The target is a type II toxin-antitoxin system RelE/ParE family toxin.

Target sequence: MRPVFWSEEARQDYFEILHYIASDNPFAAERIVDAIEEAGNELSQFATGRPGRVAGTYEKLVIGLPYIVAYSITSKGGREVISILRVIHMARDWPAGEWPE

Starting antibody Fv: VH: DVQLQESGPSLVKPSQTLSLTCSVTGDSVTRGRWSWIRKFPGNRLEYMGYVNHSGKTSYNPSLKSRISITRDTSKNQYYLDLNSVTTEDTATYYCANLARGYWGQGTLVTVSA VL: DIVLTQSPATLSVTPGNSVSLSCRASQSVVKLLHWYQQKSHESPRLLIKFADIRMSGIPSRFSGSGSGTDFTLSINSVETEDFGMYFCQQALQLPYTFGGGTKLEIK

The predicted pose of the binder on its target:
Amino acid sequence: MRPVFWSEEARQDYFEILHYIASDNPFAAERIVDAIEEAGNELSQFATGRPGRVAGTYEKLVIGLPYIVAYSITSKGGREVISILRVIHMARDWPAGEWPE
Amino acid sequence: DVQLQESGPSLVKPSQTLSLTCSVTGDSVTRGRWSWIRKFPGNRLEYMGYVNHSGKTSYNPSLKSRISITRDTSKNQYYLDLNSVTTEDTATYYCANLARGYWGQGTLVTVSA
Amino acid sequence: DIVLTQSPATLSVTPGNSVSLSCRASQSVVKLLHWYQQKSHESPRLLIKFADIRMSGIPSRFSGSGSGTDFTLSINSVETEDFGMYFCQQALQLPYTFGGGTKLEIK
């Protein structure tokens, strides 16, 4: 099991998703929390994502939702660490080689 | 109109299992995340865990193998079992749906010989 | 676990005066920070969600601010019904955690 770390940017993405959804549908907000947590847990066990659009990163679909978890795999003290870098809606416009703003 | 109500014994002996019921009216336990929270003497609150819409659970690691949260969808209830209690488990126990802001009134459980 | 530290532990105030209650997190919770009021013999009542969004039915004298690790609940012109306990809670990561509380009492 690899440690999973959430960047400040990923935490901000997570807040913005919840804030946007919870204003209209608190039940949807709860389901999004569950799905994103599950995606993070899966990454600790299996690095199942595909090579990402940003060089040096990977992307994993959040099952049942239109969101992608962007992450990297790094080595720290001889062990692999999963760093979750962004959580992004699939419909966002993606500049080549960059994450949406 | 959503209401949550805790029920169960107010006195439990050390080493026994503390068992509580939360009865939910006005909403379904199959929707959302249904939690147990306790408040110790001295006003410290501790999040204990939840059961969610699909029946999955998550527990505070501090309670580890002592805690079990279950539900009965036909009765619209969910339950707390806390095994092997000590006097340090004396607290007011709340059932809650935090995302919706619903809390039960709380029930004081005293653990004493 | 994310530790939330509230200060002061007790705040004595004359009704009509304004107060600020502090909550500090051991790591960034961005804006996933909620404020509750709990009066004697009552369950907690959610006042402010997401650091600064006042819940429906909460008087406008309550406001929240902050992001990251430092958060403030402000009460302008304290009224007698405002006395009681105030807790912050982080909703970024499980297990959710609460601050130790601030008791607001009459001076």
């Amino acid at each position: 099991m690899r440690p999973v770390f959430w960047s400040e940017e990923a935490r901000q993405d997570y807040f913005e998703i919840l804030h946007y959804i919870a204003s209209d549908n608190p039940f949807a907000a709860e389901r999004i929390v569950d799905a994103i947590e599950e995606a993070g847990n899966e990454l600790s066990q299996f690095a199942t994502g595909r090579p990402g659009r940003v060089a040096g990163t990977y992307e994993k679909l959040v099952i049942g939702l239109p969101y992608i978890v962007a992450y990297s795999i790094t080595s720290k003290g001889g062990r692999e660490v999963i760093s979750i870098l962004r959580v992004i809606h699939m419909a966002r416009d993606w500049p080549a080689g960059e994450w949406p703003e | 109109d959503v209401q949550l109500q805790e029920s169960g014994p107010s006195l439990v002996k050390p080493s026994q299992t503390l068992s509580l019921t939360c009865s939910v009216t006005g909403d379904s336990v199959t929707r959302g995340r249904w939690s147990w929270i306790r408040k110790f003497p001295g006003n410290r609150l501790e999040y204990m865990g939840y059961v969610n819409h699909s029946g999955k659970t998550s527990y505070n690691p501090s309670l580890k193998s002592r805690i079990s949260i279950t539900r009965d969808t036909s009765k619209n209830q969910y339950y707390l079992d806390l095994n092997s209690v000590t006097t340090e488990d004396t607290a007011t126990y709340y059932c809650a749906n935090l995302a919706r802001g619903y809390w039960g009134q709380g029930t004081l459980v005293t653990v004493s010989a | 676990d994310i530790v939330l530290t509230q200060s002061p532990a007790t705040l004595s105030v004359t009704p009509g005066n304004s107060v600020s209650l502090s909550c500090r997190a051991s790591q960034s919770v961005v804006k996933l920070l909620h404020w509750y009021q709990q009066k004697s013999h009552e369950s907690p009542r959610l006042l402010i969600k997401f650091a600064d969004i006042r819940m429906s039915g909460i008087p406008s004298r309550f406001s929240g601010s902050g992001s990251g690790t430092d958060f403030t609940l402000s009460i302008n012109s304290v009224e007698t019904e405002d006395f009681g306990m105030y807790f912050c809670q982080q909703a970024l990561q499980l297990p959710y955690t609460f601050g130790g509380g601030t008791k607001l009492e009459i001076k």

All structures and outcomes below are computed rather than measured, and real binding may differ.

Round 1 mutates heavy Arg31 to Lys and light Ile53 to Leu (each chain is numbered sequentially). The original residues rest against target Phe27 and His19, respectively. With both mutations, the predicted interaction roughly matches that of the start, which remains the working design. Lys31 keeps the Phe27 contact, while Leu53 loses steady contact with His19, apparently at little net cost.

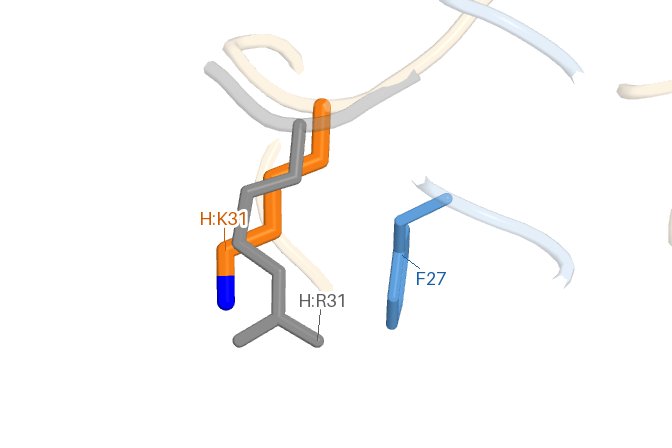
Heavy Arg31 to Lys near target Phe27, with the old side chain gray, the new one orange and the target blue. Each close-up shows one of several predicted models, with close polar atoms joined by dashes; a bond that most other predictions lack is treated as absent in the text.

Round 2 mutates heavy Gly32 to Arg and light Met55 to Leu. The glycine grazes target Glu30, and the methionine has no stable target contact. After these mutations, the binder is predicted to bind more tightly and becomes the working design. Arg32 lies against target Phe27, which heavy Arg31 releases, while Leu55 stays off the target. Heavy Arg33 gains packing against Glu30, and hydrogen bonds form from heavy Asn97 to Glu30 and heavy Tyr50 to target Glu37, although heavy Asn52 loses its bond to target Asp34. Arg32 may reseat the heavy loops along this acidic stretch, but neither mutation is tested alone.

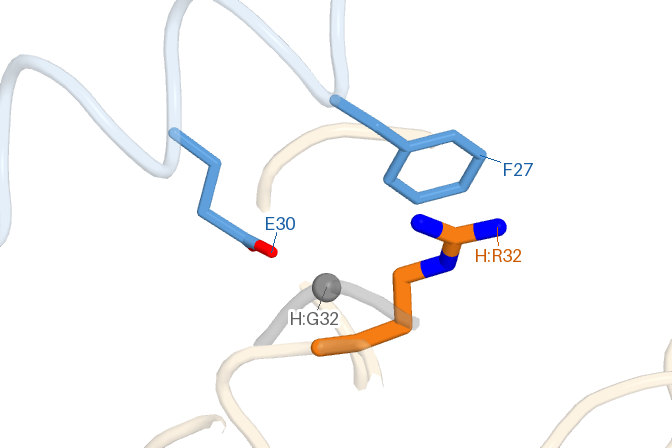
Heavy Gly32 to Arg beside target Phe27 and Glu30.

Round 3 mutates heavy Arg100 to Met in CDR-H3, where the arginine lies against target Pro26 and Phe27. The variant is predicted to be affinity-enhancing and is carried forward. Methionine touches the same residues, so the gain plausibly comes from covering a nonpolar patch without bringing a charge to it.

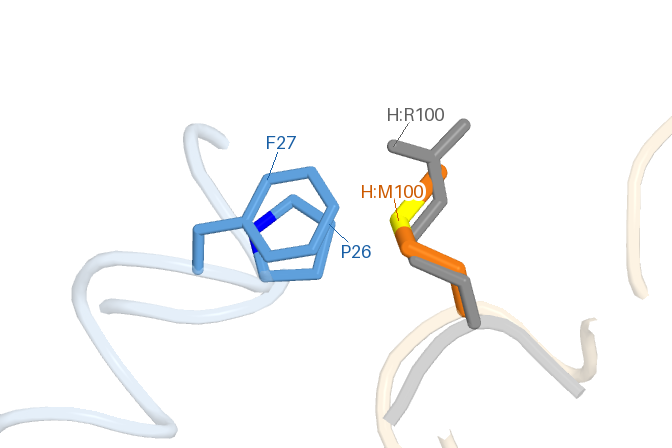
Heavy Arg100 to Met beside target Pro26 and Phe27.

Round 4 mutates light Leu92 to Phe in CDR-L3, where the leucine leans on target Arg11. So edited, the binder is expected to bind far less strongly than the working design. Phe92 still meets Arg11, but that residue trades hydrogen bonds with light Gln27 and Ser28 for one with light Gln93. Heavy Tyr50 also loses its bond to target Glu37. The rigid ring may crowd Arg11 and shift the interface.

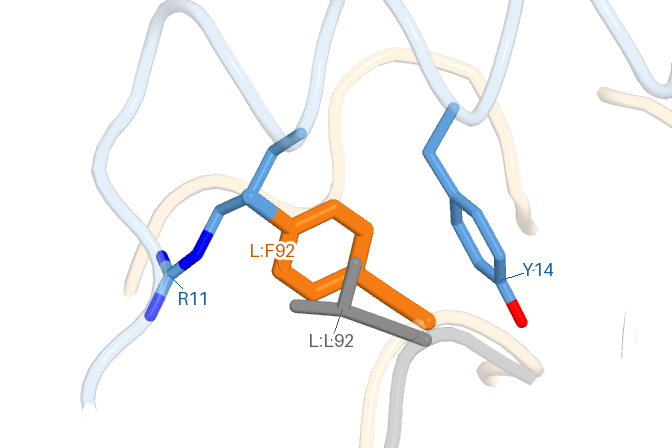
Light Leu92 to Phe with target Arg11 and Tyr14.

Round 5 mutates light Leu94 to Asn, replacing a side chain that sits against target Glu37. The mutation appears to have little effect on predicted binding and is not kept. Asn94 hydrogen-bonds to Glu37, which may just repay the lost packing and the cost of shedding water.

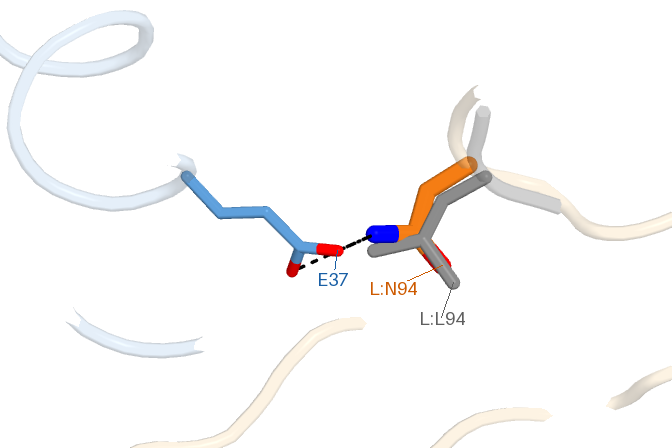
Light Leu94 to Asn with target Glu37.

Round 6 mutates light Gln27 to Arg in CDR-L1, where the glutamine hydrogen-bonds to target Arg11. Adding this mutation is expected to make binding weaker. The bond gives way to two neighboring positive charges, which probably repel.

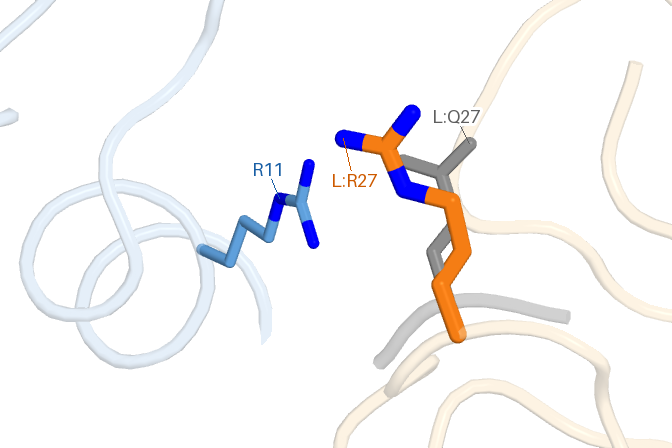
Light Gln27 to Arg near target Arg11.

Round 7 mutates heavy Asp27 to Arg and heavy Arg33 to Val. Asp27 only brushes target Phe27, whereas Arg33 forms salt bridges with target Asp34 and Glu37 and meets Glu30 through packing and a backbone hydrogen bond. Carrying both, the binder has a far weaker modelled interaction than the working design. It cannot be placed reliably, so its contacts are unknown. Valine cannot form salt bridges, a likely cause, though the charge reversal at heavy position 27 may contribute.

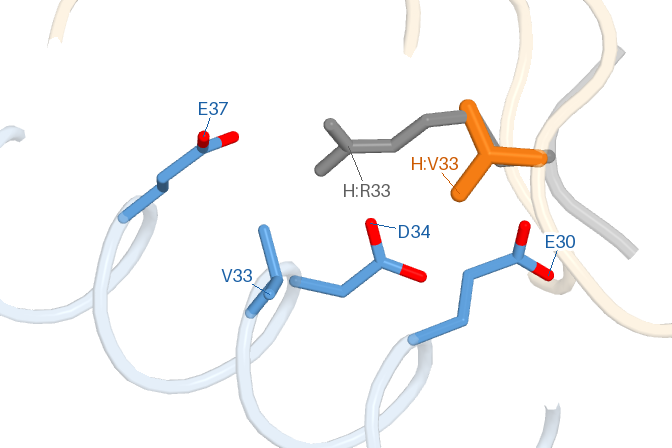
Heavy Arg33 to Val, laid onto the working design's pose, with target Glu30, Val33, Asp34 and Glu37.

Round 8 combines light Leu92 to Met with light Leu94 to Asn, at the contacts with target Arg11 and Glu37. The binder is predicted to bind much as before, and the working design stands. Asn94 again bonds to Glu37, and Met92 reaches target Tyr14 as well as Arg11. Flexible methionine seems to fit where phenylalanine does not.

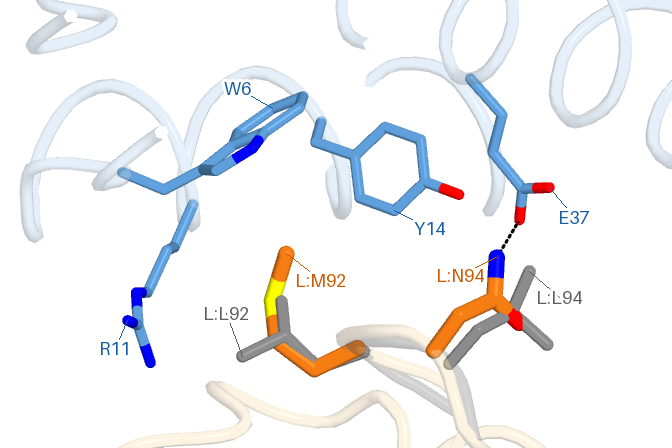
Light Leu92 to Met and Leu94 to Asn with target Trp6, Arg11, Tyr14 and Glu37.

Round 9 mutates heavy Arg32 to Lys and heavy Tyr102 to Val. The arginine rests on target Phe27, which the tyrosine only skims. This variant is computed to be affinity-lowering. Lys32 retains Phe27, but Val102 makes no lasting contact and heavy Met100 leaves target Pro26. Tyr102 may support CDR-H3, although its role cannot be separated from that of Arg32.

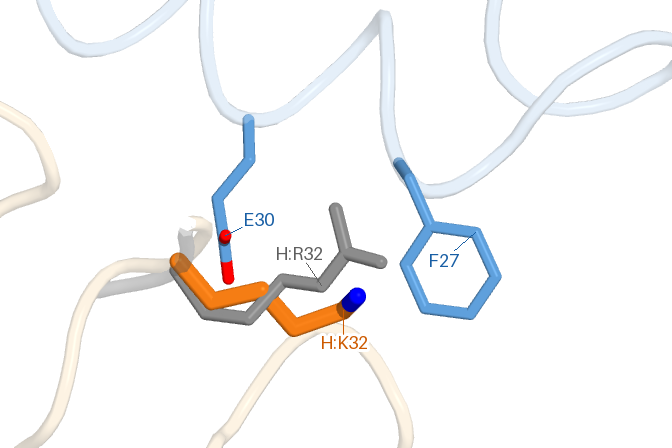
Heavy Arg32 to Lys beside target Phe27 and Glu30.

Round 10 mutates heavy Arg31 to Gly and light Phe50 to Trp. The arginine hardly reaches the target's own Arg31, while Phe50, in CDR-L2, covers target Phe15, Leu18, His19 and Ala22. With these changes, the binder is predicted to bind less strongly. Trp50 covers the same patch, Gly31 grazes target Glu30 and Arg31, and light Leu32 gains Leu18. The contacts do not explain the decline.

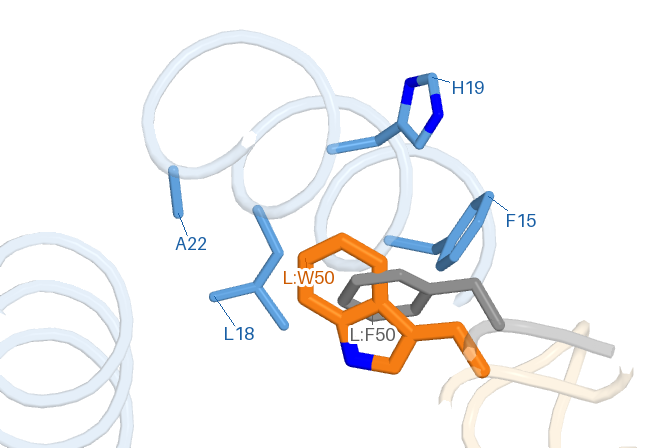
Light Phe50 to Trp with target Phe15, Leu18, His19 and Ala22.

Round 11 mutates heavy Arg32 to Trp and heavy Arg33 to Tyr, replacing the CDR-H1 partners of target Phe27 and of Glu30, Asp34 and Glu37. The pair appears to impair modelled binding severely, and no dependable pose emerges. As in round 7, removing the charge at heavy position 33 is a plausible cause, but the aromatic bulk could also matter.

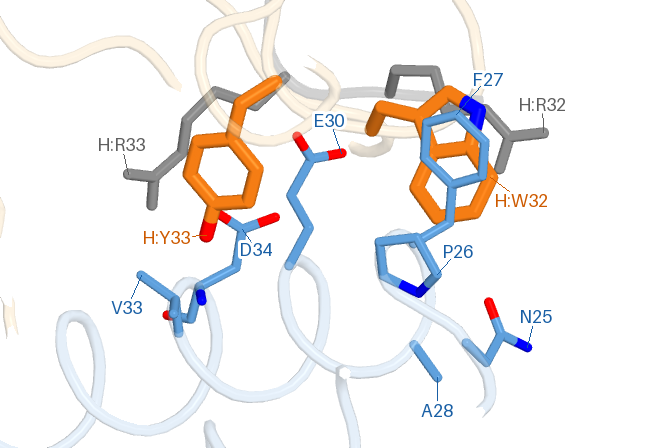
Heavy Arg32 to Trp and Arg33 to Tyr, laid onto the working design's pose, with target residues including Phe27, Glu30 and Asp34.

Round 12 mutates heavy Asn52 to Gly in CDR-H2, where the asparagine sits against target Asp34. Adding this mutation is expected to make binding much weaker. That contact disappears, along with packing by heavy His53 on Asp34 and the contacts of heavy Tyr50 and light Leu94 with target Glu37. Asn52 probably braces its neighbors, whereas glycine may loosen the loop.

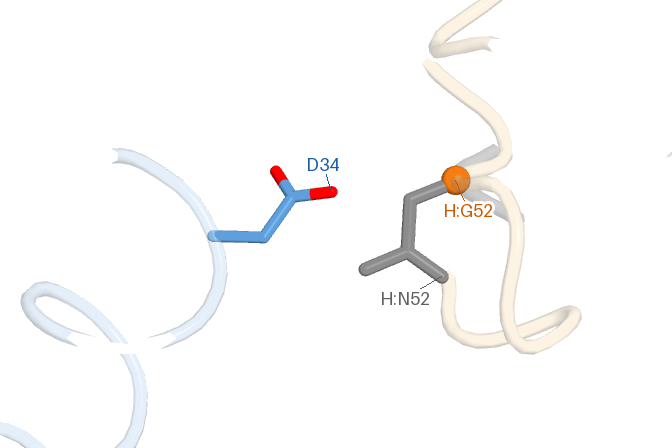
Heavy Asn52 to Gly near target Asp34.

Round 13 mutates light Lys31 to Tyr in CDR-L1, where the lysine lies along target Phe15. The predicted interaction is far weaker than that of the working design. No trustworthy pose is available to explain this, though a broad ring may not fit where the slender lysine does.

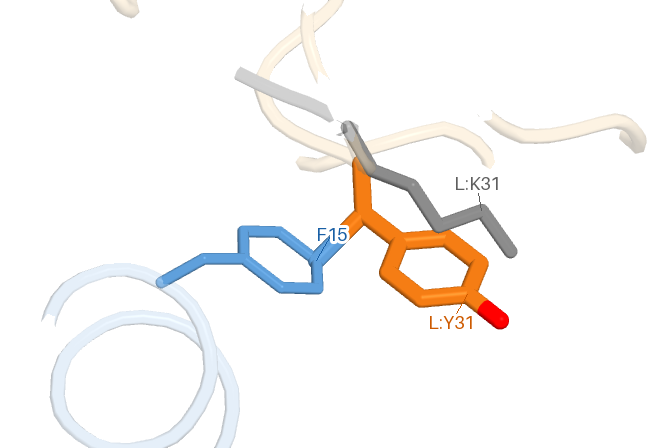
Light Lys31 to Tyr near target Phe15.

Round 14 mutates light Val29 to Ile, at a CDR-L1 position without steady target contact. The binder is expected to bind about as before, and the mutation is left out. Ile29 also stays off the target, so its extra carbon presumably matters little.

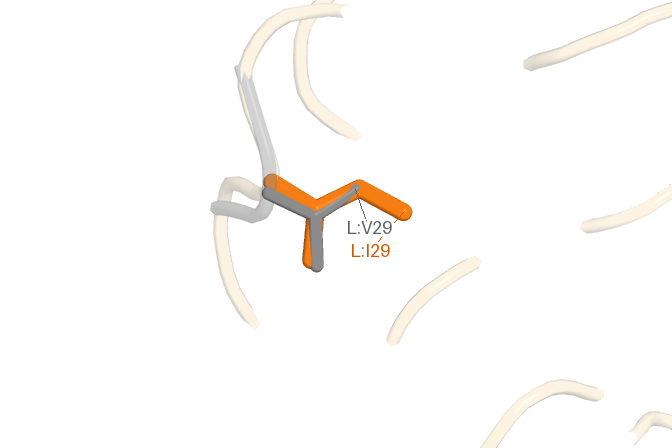
Light Val29 to Ile, with no target residue close enough to draw.

Round 15 mutates heavy Arg32 to Trp and light Phe50 to Leu. The arginine contacts target Phe27, and the phenylalanine spans target Phe15, Leu18, His19 and Ala22. The variant is predicted to be strongly affinity-lowering. Leu50 retains only Phe15. Trp32 spreads over target Pro26, Phe27 and Glu30, and heavy Arg31 regains Phe27, but heavy Asn97 and Ala99 lose Glu30 and heavy Tyr50 loses target Glu37. The uncovered patch, the disturbed polar network or both could be responsible.

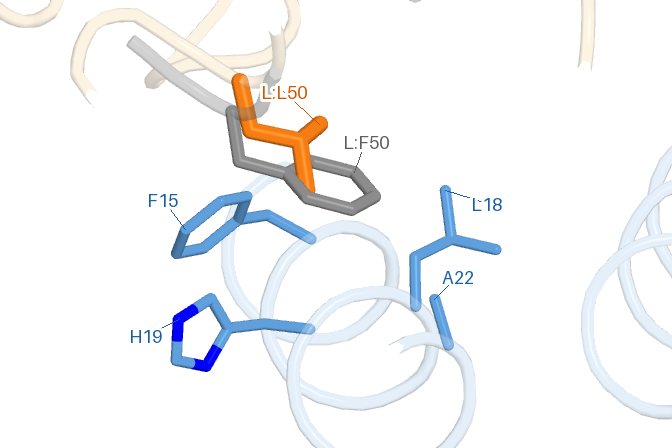
Light Phe50 to Leu with target Phe15, Leu18, His19 and Ala22.

The best design overall is that of round 3, carrying heavy Gly32 to Arg, heavy Arg100 to Met and light Met55 to Leu. It is predicted to bind better than the start, with moderate confidence in its interface.

Final sequence: VH: DVQLQESGPSLVKPSQTLSLTCSVTGDSVTRRRWSWIRKFPGNRLEYMGYVNHSGKTSYNPSLKSRISITRDTSKNQYYLDLNSVTTEDTATYYCANLAMGYWGQGTLVTVSA VL: DIVLTQSPATLSVTPGNSVSLSCRASQSVVKLLHWYQQKSHESPRLLIKFADIRLSGIPSRFSGSGSGTDFTLSINSVETEDFGMYFCQQALQLPYTFGGGTKLEIK

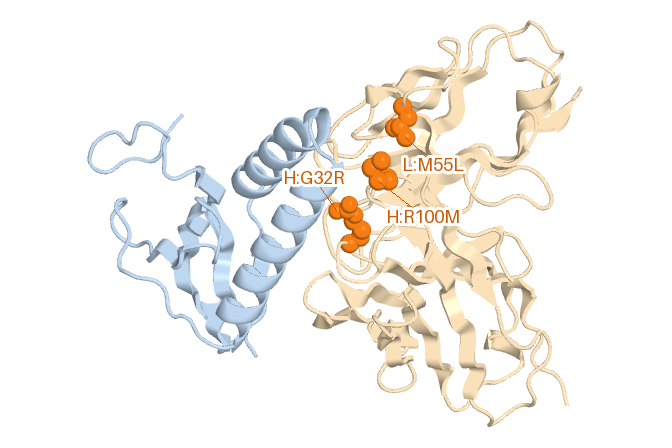
The final complex, with the target pale blue, the binder pale orange and side chains that differ from the start as orange spheres.

The predictions favor a heavy chain that meets the target's acidic Glu30, Asp34, Glu37 and Glu38 with positive and hydrogen-bonding side chains: Arg33, Tyr50, Asn52, His53, Lys56 and Asn97. At target Pro26 and Phe27, they prefer nonpolar methionine to arginine at heavy position 100. Heavy Arg32 also seems suitable there, although it and Arg33 are varied only in paired mutations.

On the light chain, the favored arrangement places Val30, Lys31, Leu32 and aromatic Phe50 around target Phe15, and gives target Arg11 neutral hydrogen-bond partners in Gln27 and Ser28, with leucine or methionine at position 92. The predictions argue against a positive charge at light 27, aromatic bulk at light 31 or 92 and glycine at heavy 52, and, less directly, against replacing heavy Arg33 or light Phe50.